Substitutions in a nanobody modelled against TusB

The target was the sulfurtransferase complex subunit TusB: MLHTISTANQSIVDTQLISQQDAVLFWQNGVIIALQDNPLLNEIIKKTAHCYIIDNDIQARGLQPFIDPRVKIINMQQAVELTAINYPQMNWQ

The starting nanobody, numbered sequentially along its chain, was: QVQLQESGGGLVQAGGSLRLSCAASGRSVTVFVMGWFRQAPGKEREFVAAIERFSDDTKYVDSVKGRFTISRDNSKNTVYLEMNSLKPEDTAVYYCGALAGFPEEVDRPEDYNYWGQGTQVTVSS

Backbone model:
């Protein structure tokens, strides 16, 4: 399953719904969660190693030096392709 | 959503080399973990090599390390298996697979979503 997180609001993400065979994509305002030392990110990483973030949204916010290195940076085309082939999806927004 | 077609198999003497190709259509190979598997008669399909999505990270079964190389050419949407120092034990039908999901291991054929029809490799002694 692919989870997308597009909000900075940590209270809406239920990590109990994230399994080891899932992936998480941070985009839009959700990129704030992928910052180093974020408590929600630390919980998500314990659930799955498959964490991705869109380069456009971290560049737009000037956040690249602060993104946790365990999160894999991908471009917009790669994100579109990833979302196109992975079903079902859970959108946290 | 992706079609895979293997080619490049054939008959070769022990110690020889072959290059297998897996041409993909419909989707980019970079979005998948791409794997090579092989199946000898009466045996189950076994893992040979894989290349990770979005990267050049690779994994090999121990019996082929140092002899086989998996690679990807994104401009041709094609994955390759270069096979050197071939042995009779390498004789099998070789399959290309595409893995869309996120399993912990990439060496299980049951986790792969799309398969080619296979290409025969025969290594004579």
């Amino acid at each position: 399953m692919l989870h997308t997180i597009s909000t900075a609001n940590q209270s809406i993400v239920d990590t109990q719904l994230i399994s080891q065979q899932d992936a998480v994509l941070f985009w839009q305002n959700g990129v704030i969660i992928a910052l180093q030392d974020n408590p929600l990110l630390n919980e998500i990483i314990k659930k799955t190693a498959h964490c991705y973030i869109i380069d456009n949204d971290i560049q737009a916010r000037g956040l690249q030096p602060f993104i946790d290195p365990r999160v894999k940076i991908i471009n917009m085309q790669q994100a579109v392709e990833l979302t196109a082939i992975n079903y079902p999806q859970m959108n946290w927004q | 959503q992706v079609q895979l077609q293997e080619s490049g198999g054939g008959l070769v003497q022990a110690g020889g080399s072959l290059r297998l190709s897996c041409a993909a259509s419909g989707r980019s190979v970079t979005v998948f973990v791409m794997g090579w598997f092989r199946q000898a008669p009466g045996k189950e399909r076994e893992f040979v090599a894989a290349i990770e999505r979005f990267s050049d990270d690779t994994k090999y079964v121990d019996s082929v390390k140092g002899r086989f190389t998996i690679s990807r050419d994104n401009s041709k949407n094609t994955v390759y298996l270069e096979m050197n120092s071939l042995k009779p034990e390498d004789t099998a039908v070789y399959y290309c697979g595409a893995l869309a999901g996120f399993p912990e291991e990439v060496d299980r054929p049951e986790d792969y979503n799309y398969w080619g029809q296979g290409t025969q490799v025969t290594v004579s002694s």

All structures and binding effects were computed rather than measured.

1. The first design made p.Val31Tyr and p.Phe54Tyr in the starting nanobody, the initial reference. Val31 in CDR1 lay against target Glu81, Leu82 and Ile85, and Phe54 in CDR2 against target Tyr52, Ile74, Gln78 and Leu82. Our calculations indicated that the pair strongly disfavored complex formation. No reliable binding arrangement emerged. A ring in place of valine, or an added hydroxyl on the phenylalanine, may have crowded this largely nonpolar surface.

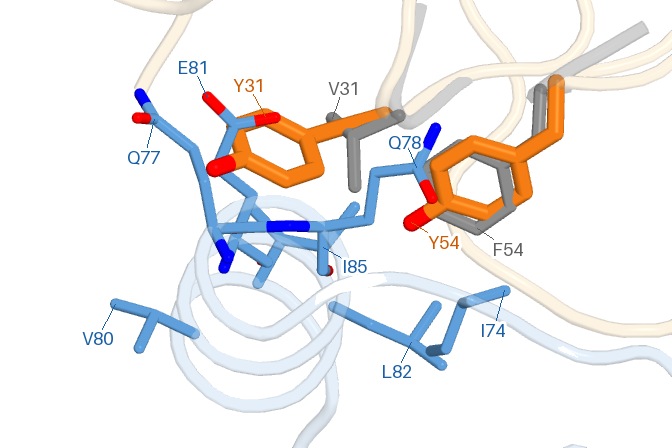
Substitutions p.Val31Tyr and p.Phe54Tyr overlaid on the reference pose near target Gln78, Glu81, Leu82 and Ile85, with old side chains gray, new ones orange and target residues blue. The close-ups each come from a single predicted structure, whose polar contacts are dashed; the description keeps to bonds found in a majority of the models.

2. This design combined p.Ser28Thr, at a CDR1 residue that only grazed target Glu81, with p.Phe54Glu, at the ring resting on target Tyr52, Ile74, Gln78 and Leu82. Its predicted binding was much weaker than that of the reference. The complex could not be modelled with confidence. Placing a carboxylate against isoleucine and leucine was the likelier cause, since burying an unpaired charge is costly.

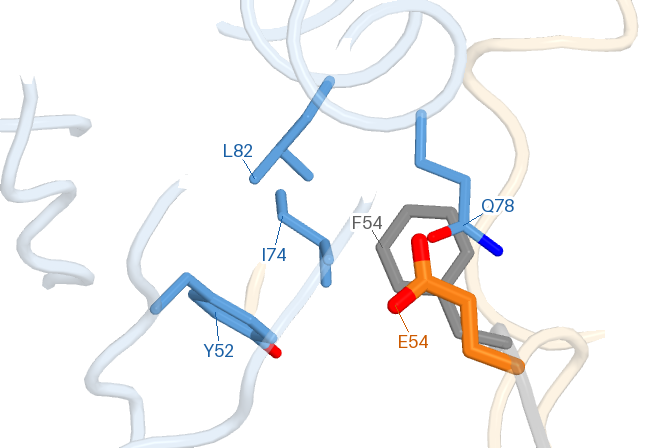
Substitution p.Phe54Glu overlaid on the reference pose, with target Tyr52, Ile74, Gln78 and Leu82.

3. Next came p.Phe32Asp in CDR1 and p.Glu104Asp in CDR3. Phe32 rested on target Ile85, while Glu104 touched and hydrogen-bonded to target Gln20. What the pair did to predicted binding was weaken it, and the nanobody's placement became uncertain. Aspartate would make a poor cover for Ile85, and the shorter acid at 104 might have fallen short of Gln20.

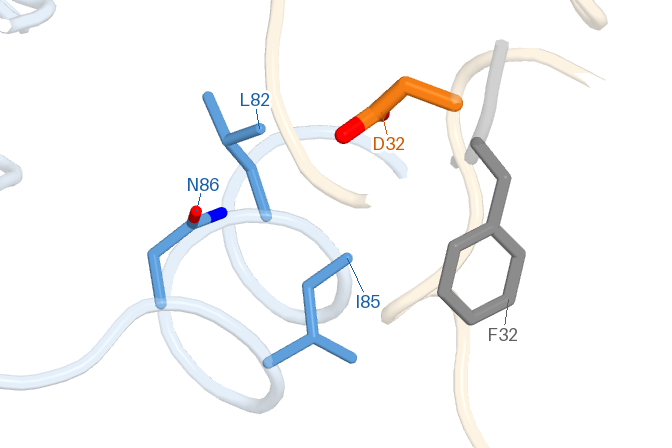
Substitution p.Phe32Asp overlaid on the reference pose, with target Leu82, Ile85 and Asn86.

4. Substitutions p.Phe102Leu and p.Pro103Tyr altered neighboring CDR3 residues. Phe102 nestled among target Asp22, Ala23, His50, Tyr52, Leu82 and Asn86, with a backbone hydrogen bond to His50, which Pro103 also brushed. Our calculations indicated that the pair heavily disfavored association. No dependable pose was found. Leucine lacks the flat face of an aromatic ring, and removing proline may also have loosened the loop.

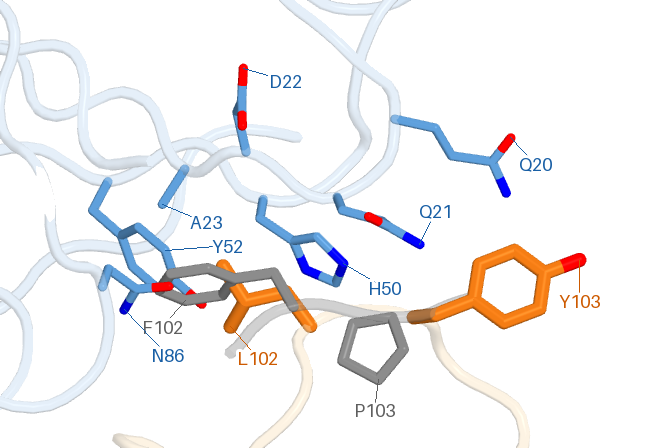
Substitutions p.Phe102Leu and p.Pro103Tyr, with target Asp22, Ala23, His50, Tyr52 and Asn86.

5. Here p.Arg27Tyr replaced a CDR1 residue lying on target Ile85, and p.Phe102Ser replaced the ring in the site around target Ala23 and His50. Modelled binding was far weaker than that of the reference, with no trustworthy geometry. Small, polar serine probably left the phenylalanine's site unfilled, which could have hidden any effect of Tyr27.

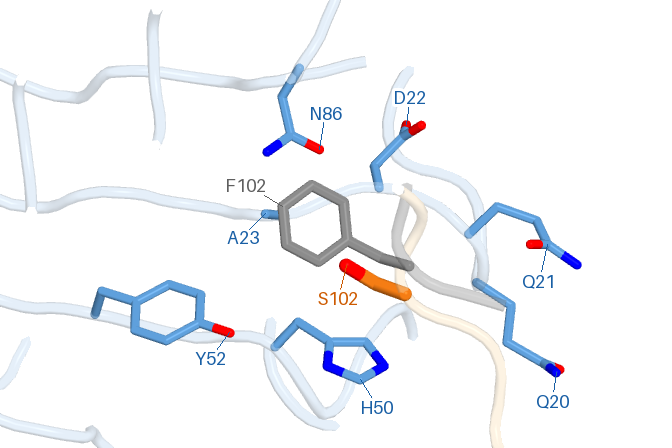
Substitution p.Phe102Ser, with target Asp22, Ala23, His50, Tyr52 and Asn86.

6. This design carried p.Glu104Tyr and p.Val106Thr, both in CDR3. Glu104 hydrogen-bonded to target Gln20, whereas Val106 had no lasting contact with the target. The pair left predicted binding essentially as it was, and the reference was retained. Tyr104 lay against Gln20 without the hydrogen bond, and Thr106 still made no steady contact. The bond therefore seemed dispensable, perhaps because packing against the glutamine could replace it.

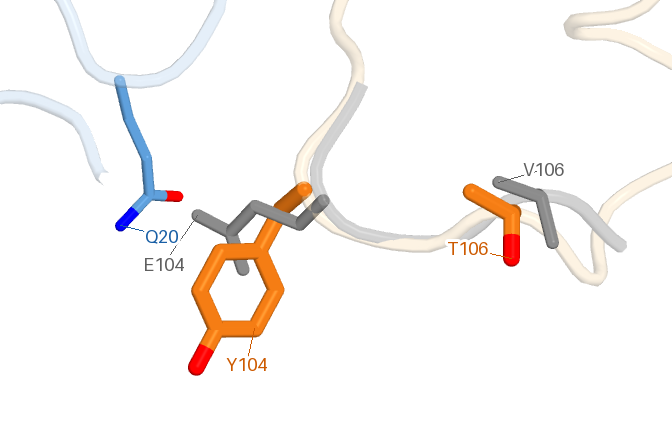
Substitutions p.Glu104Tyr and p.Val106Thr, with target Gln20.

7. Substitution p.Ala100Met, at a CDR3 residue that skimmed target Ile85 and Asn86, accompanied p.Phe102Ser, at the ring beside target Ala23 and His50. Our calculations indicated that this combination strongly disfavored complex formation. It gave no credible pose. Ser102 had now produced the same result with different partners, pointing to the missing ring and leaving methionine's effect unresolved.

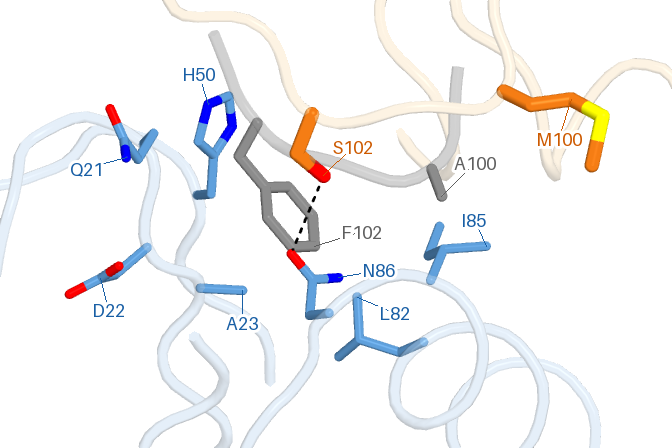
Substitutions p.Ala100Met and p.Phe102Ser, with target Ala23, His50, Leu82, Ile85 and Asn86.

8. The next design paired p.Phe102Arg with p.Pro103Leu. Phe102 occupied the site spanning target Asp22 to Asn86 across the folded surface, and Pro103 lightly touched target His50. Binding was predicted to be much weaker than the reference's, and the pose was unresolved. Although arginine could in principle pair with Asp22, its flexible, charged chain probably substituted poorly for the ring; losing proline may have contributed.

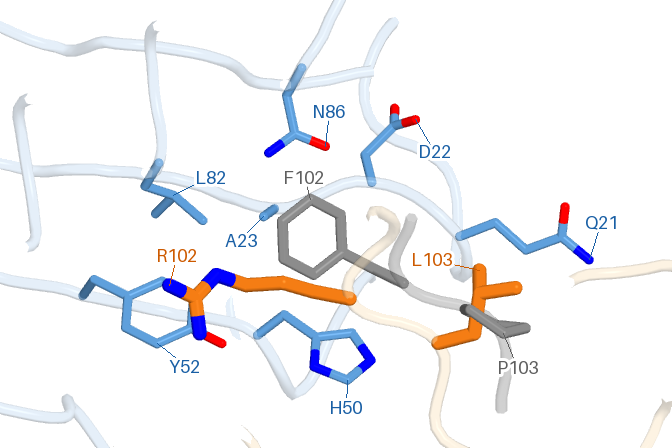
Substitutions p.Phe102Arg and p.Pro103Leu overlaid on the reference pose, with target Asp22, Ala23, His50 and Tyr52.

9. Substitution p.Thr30Asp changed a CDR1 residue with no stable target contact, while p.Glu104Tyr changed the hydrogen-bond partner of target Gln20. Together they strengthened predicted binding, and this design became the reference. Asp30 formed a hydrogen bond to target Gln78, and Tyr104 rested on Gln20. Because Tyr104 had appeared in the neutral design 6, the new bond between carboxylate and amide was a plausible explanation, though Asp30 was not tested alone.

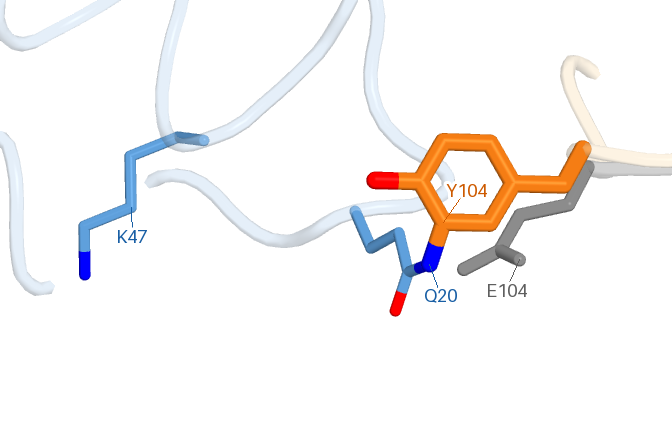
Substitution p.Glu104Tyr, with target Gln20 and Lys47.

10. The new reference received p.Asp30Asn, p.Pro103Leu and p.Tyr104Leu. Asp30 hydrogen-bonded to target Gln78, Pro103 grazed target Gln21 and His50, and Tyr104 lay on target Gln20. Our calculations indicated that the trio sharply disfavored complex formation. No convincing arrangement remained. Asparagine can still hydrogen-bond and leucine can still pack, so suspicion fell on losing proline, which may have held the nanobody's neighboring Phe102 in position.

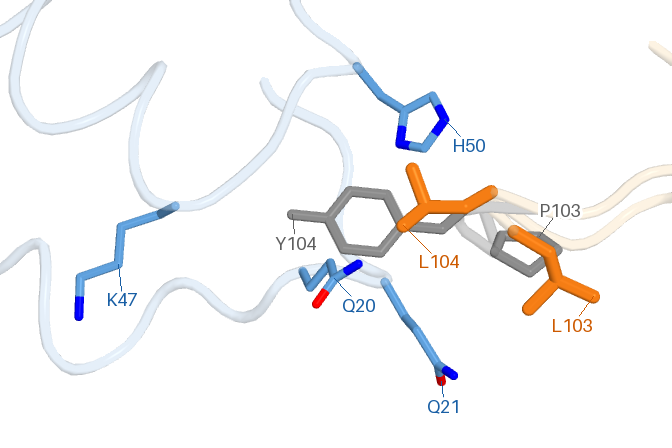
Substitutions p.Pro103Leu and p.Tyr104Leu, with target Gln20, Gln21, Lys47 and His50.

11. This design combined p.Arg27Tyr and p.Asp30Ile, where Arg27 touched target Ile85 and Asp30 bonded to target Gln78. Its computed binding was stronger than that of the reference, which it replaced. Tyr27 spread across Glu81, Ala84 and Ile85 of the target helix, and Ile30 packed against Gln78. Nanobody Ser28 gained a hydrogen bond to Glu81, while nanobody Ala100 settled on Ile85 and made a backbone hydrogen bond to target Asn86. Nanobody Val31 lost contact with target Leu82, and Phe102 lost its backbone bond to target His50. A closer fit along the helix apparently outweighed those losses, although neither substitution could be credited separately.

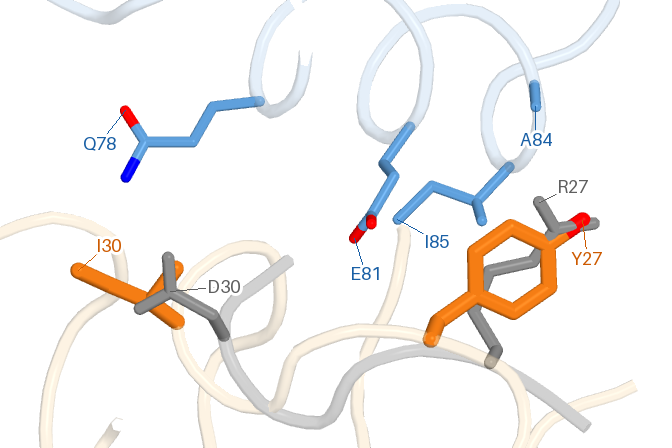
Substitutions p.Arg27Tyr and p.Asp30Ile, with target Gln78, Glu81, Ala84 and Ile85.

12. Next were p.Ile30Val and p.Arg53Glu. Ile30 leaned on target Gln78, and Arg53 in CDR2 made only glancing contact with target Tyr52 and Leu82. What the pair did to predicted binding was weaken it greatly, leaving no reliable pose. Such modest contacts did not readily explain the size of the effect. Reversing the charge beside nanobody Phe54 was a more drastic change than trimming isoleucine, and may have mattered more.

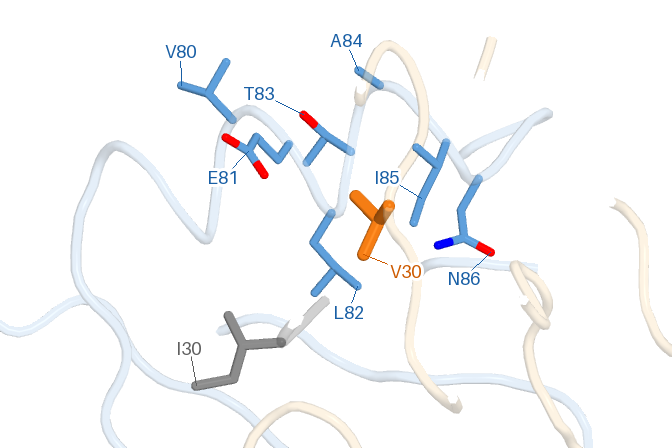
Substitution p.Ile30Val overlaid on the reference pose, with target Glu81, Leu82, Ala84 and Ile85.

13. Substitutions p.Ser28Lys and p.Ala100Tyr enlarged two small residues. Ser28 hydrogen-bonded to target Glu81 through both side chain and backbone, and Ala100 touched target Ile85 while its backbone bonded to target Asn86. Our calculations indicated that the pair strongly disfavored association. The nanobody adopted a different pose, in which Lys28 had no steady contact and Tyr100 lay on target Gln21, with backbone hydrogen bonds to Gln21 and target His50. The original fit probably lacked room for one or both larger side chains.

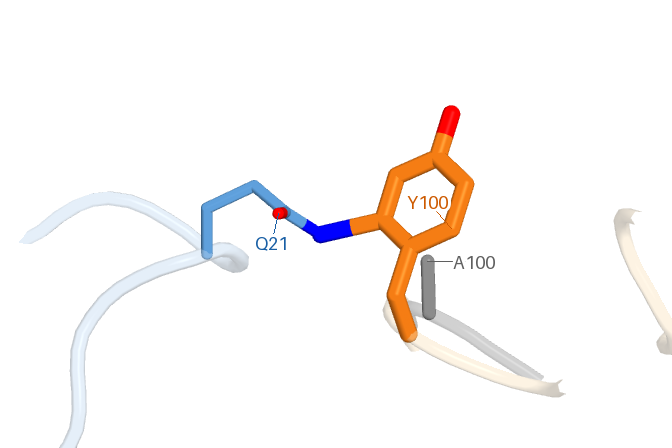
Substitution p.Ala100Tyr beside target Gln21, with the reference nanobody laid onto the variant's pose.

14. This design exchanged aromatic rings through p.Tyr27His, p.Phe54Tyr and p.Phe102His. Tyr27 covered target Glu81, Ala84 and Ile85; Phe54 met target Tyr52, Ile74, Gln78 and Leu82; and Phe102 met target Gln21, Asp22, Ala23, His50 and Asn86. Predicted binding was far weaker than the reference's, with no well-defined pose. Aromatic character was evidently not enough, perhaps because the rings at 54 and 102 had become more polar.

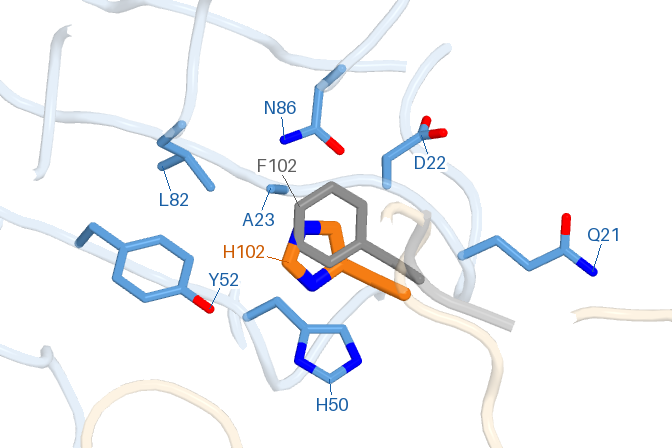
Substitution p.Phe102His, with target Gln21, Asp22, Ala23, His50 and Asn86.

15. Here p.Ile30Thr restored the starting residue at the contact with target Gln78, and p.Phe102Met replaced the ring beside target Ala23 and His50. The pair weakened modelled binding severely, and the nanobody could not be placed with confidence. Threonine had been compatible with the starting complex, which made methionine the likelier cause and suggested that position 102 needed shape as well as hydrophobicity.

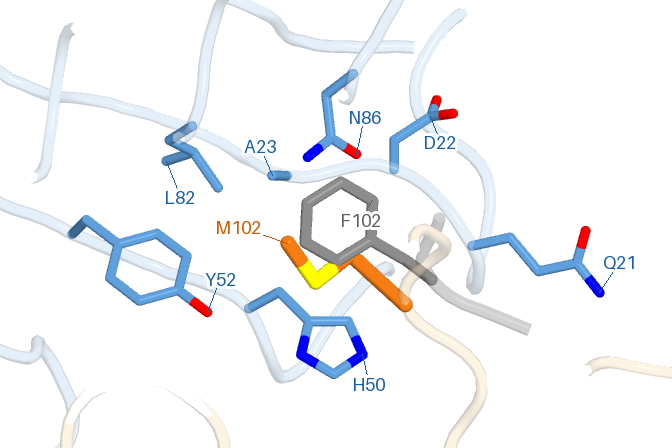
Substitution p.Phe102Met, with target Gln21, Asp22, Ala23, His50 and Asn86.

16. Substitution p.Tyr27Phe removed the hydroxyl from the ring over target Glu81, Ala84 and Ile85, while p.Phe54Leu altered the contact with target Tyr52, Ile74, Gln78 and Leu82. Our calculations indicated that the pair heavily disfavored complex formation. No dependable structure resulted. Leucine may have been unable to span the target's strands and helix as phenylalanine did, though a role for the lost hydroxyl could not be excluded.

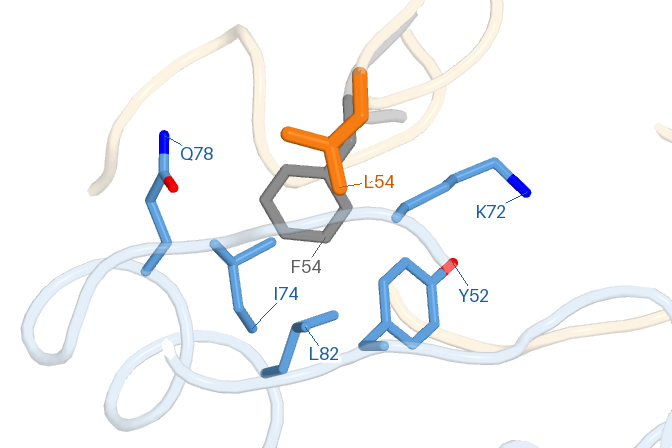
Substitution p.Phe54Leu, with target Tyr52, Lys72, Ile74, Gln78 and Leu82.

17. This design joined p.Tyr27Trp, at the contact with target Glu81, Ala84 and Ile85, to p.Phe102Gly, at the site around target Ala23 and His50. Its expected binding was much weaker than that of the reference, and its pose was uncertain. Glycine would have emptied the site and made CDR3 more flexible, so little could be inferred about tryptophan.

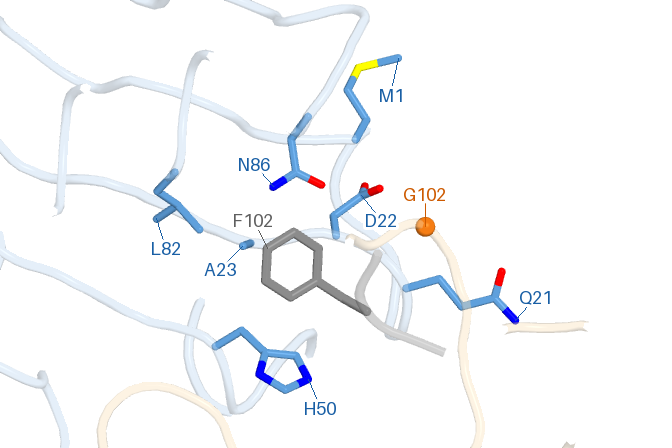
Substitution p.Phe102Gly overlaid on the reference pose, with target Gln21, Asp22, Ala23, His50 and Asn86.

18. Substitutions p.Val33Ala in CDR1 and p.Tyr104Ile and p.Val106Thr in CDR3 came together. Tyr104 rested on target Gln20, while neither valine consistently touched the target. What the trio did to predicted binding was strengthen it, making this design the reference. Ile104 kept the contact with Gln20, Ala33 and Thr106 made no steady contacts, and nanobody Arg53 now packed against target Tyr52. The loops may have settled differently, but the contacts did not reveal which substitution was responsible.

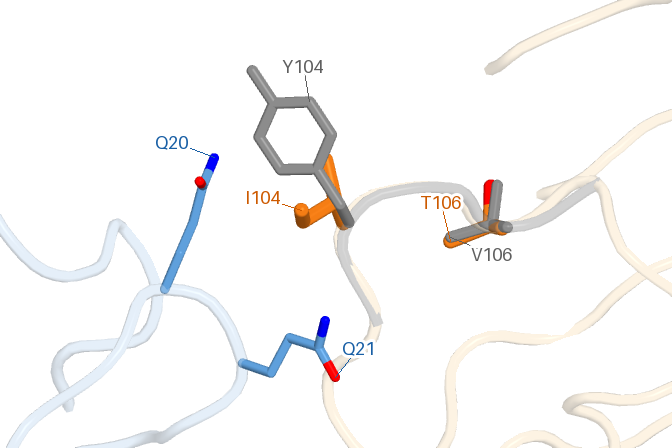
Substitutions p.Tyr104Ile and p.Val106Thr, with target Gln20 and Gln21.

19. This design carried p.Ile30Ser and p.Ala100Arg. Ile30 lay against target Gln78, and Ala100 touched target Ile85 with a backbone hydrogen bond to target Asn86. Our calculations indicated that the pair disfavored complex formation, so the reference stood. Ser30 only brushed Gln78, while Arg100 packed on Ile85 and hydrogen-bonded to its backbone in place of the Asn86 bond. Nanobody Ser28 lost a hydrogen bond to target Glu81, and nanobody Val31 traded Gln78 for target Leu82. CDR1 seemed to have slipped along the helix, through lost packing at 30, added bulk at 100, or both.

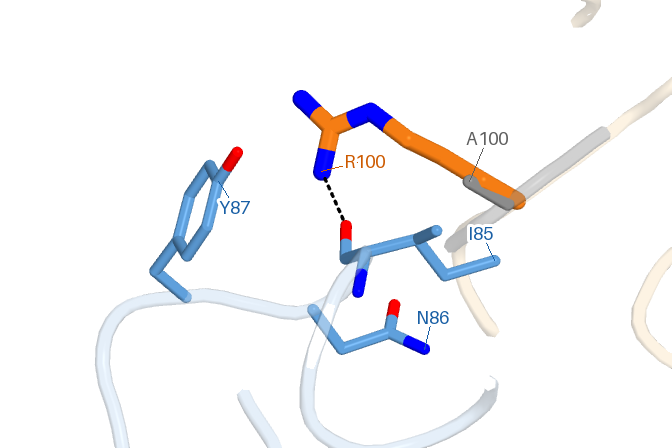
Substitution p.Ala100Arg, with target Ile85, Asn86 and Tyr87.

Design 18 was the best overall, with a confidently modelled interface and much stronger predicted binding than the starting nanobody. It carried p.Arg27Tyr, p.Thr30Ile, p.Val33Ala, p.Glu104Ile and p.Val106Thr, and its sequence was: QVQLQESGGGLVQAGGSLRLSCAASGYSVIVFAMGWFRQAPGKEREFVAAIERFSDDTKYVDSVKGRFTISRDNSKNTVYLEMNSLKPEDTAVYYCGALAGFPIETDRPEDYNYWGQGTQVTVSS

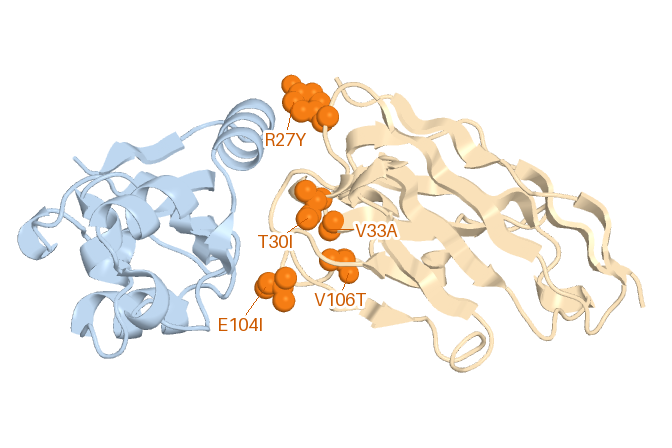
The final complex, with the target pale blue, the nanobody pale orange and side chains that differ from the start as orange spheres.

The predictions favored a nanobody anchored by two phenylalanines: Phe54 on target Tyr52, Ile74, Gln78 and Leu82, and Phe102 among target Asp22, Ala23, His50, Leu82 and Asn86. Every design replacing either fared much worse, as did those replacing nanobody Pro103, although each also carried other substitutions.

Along the target helix, the predictions favored aromatic and aliphatic cover from CDR1, with Tyr27, Val31 and Phe32 on target Ile85 and Ile30 on target Gln78. Small residues suited the adjoining nanobody positions, where Ser28 hydrogen-bonded to target Glu81 and the backbone of Ala100 to target Asn86. Position 104 was more tolerant, accepting glutamate, tyrosine or isoleucine against target Gln20. On this computed evidence, a binder should avoid smaller, more polar or charged replacements for the two anchoring rings, bulky residues at 28, 31 and 100, and acidic residues at 32 and 53.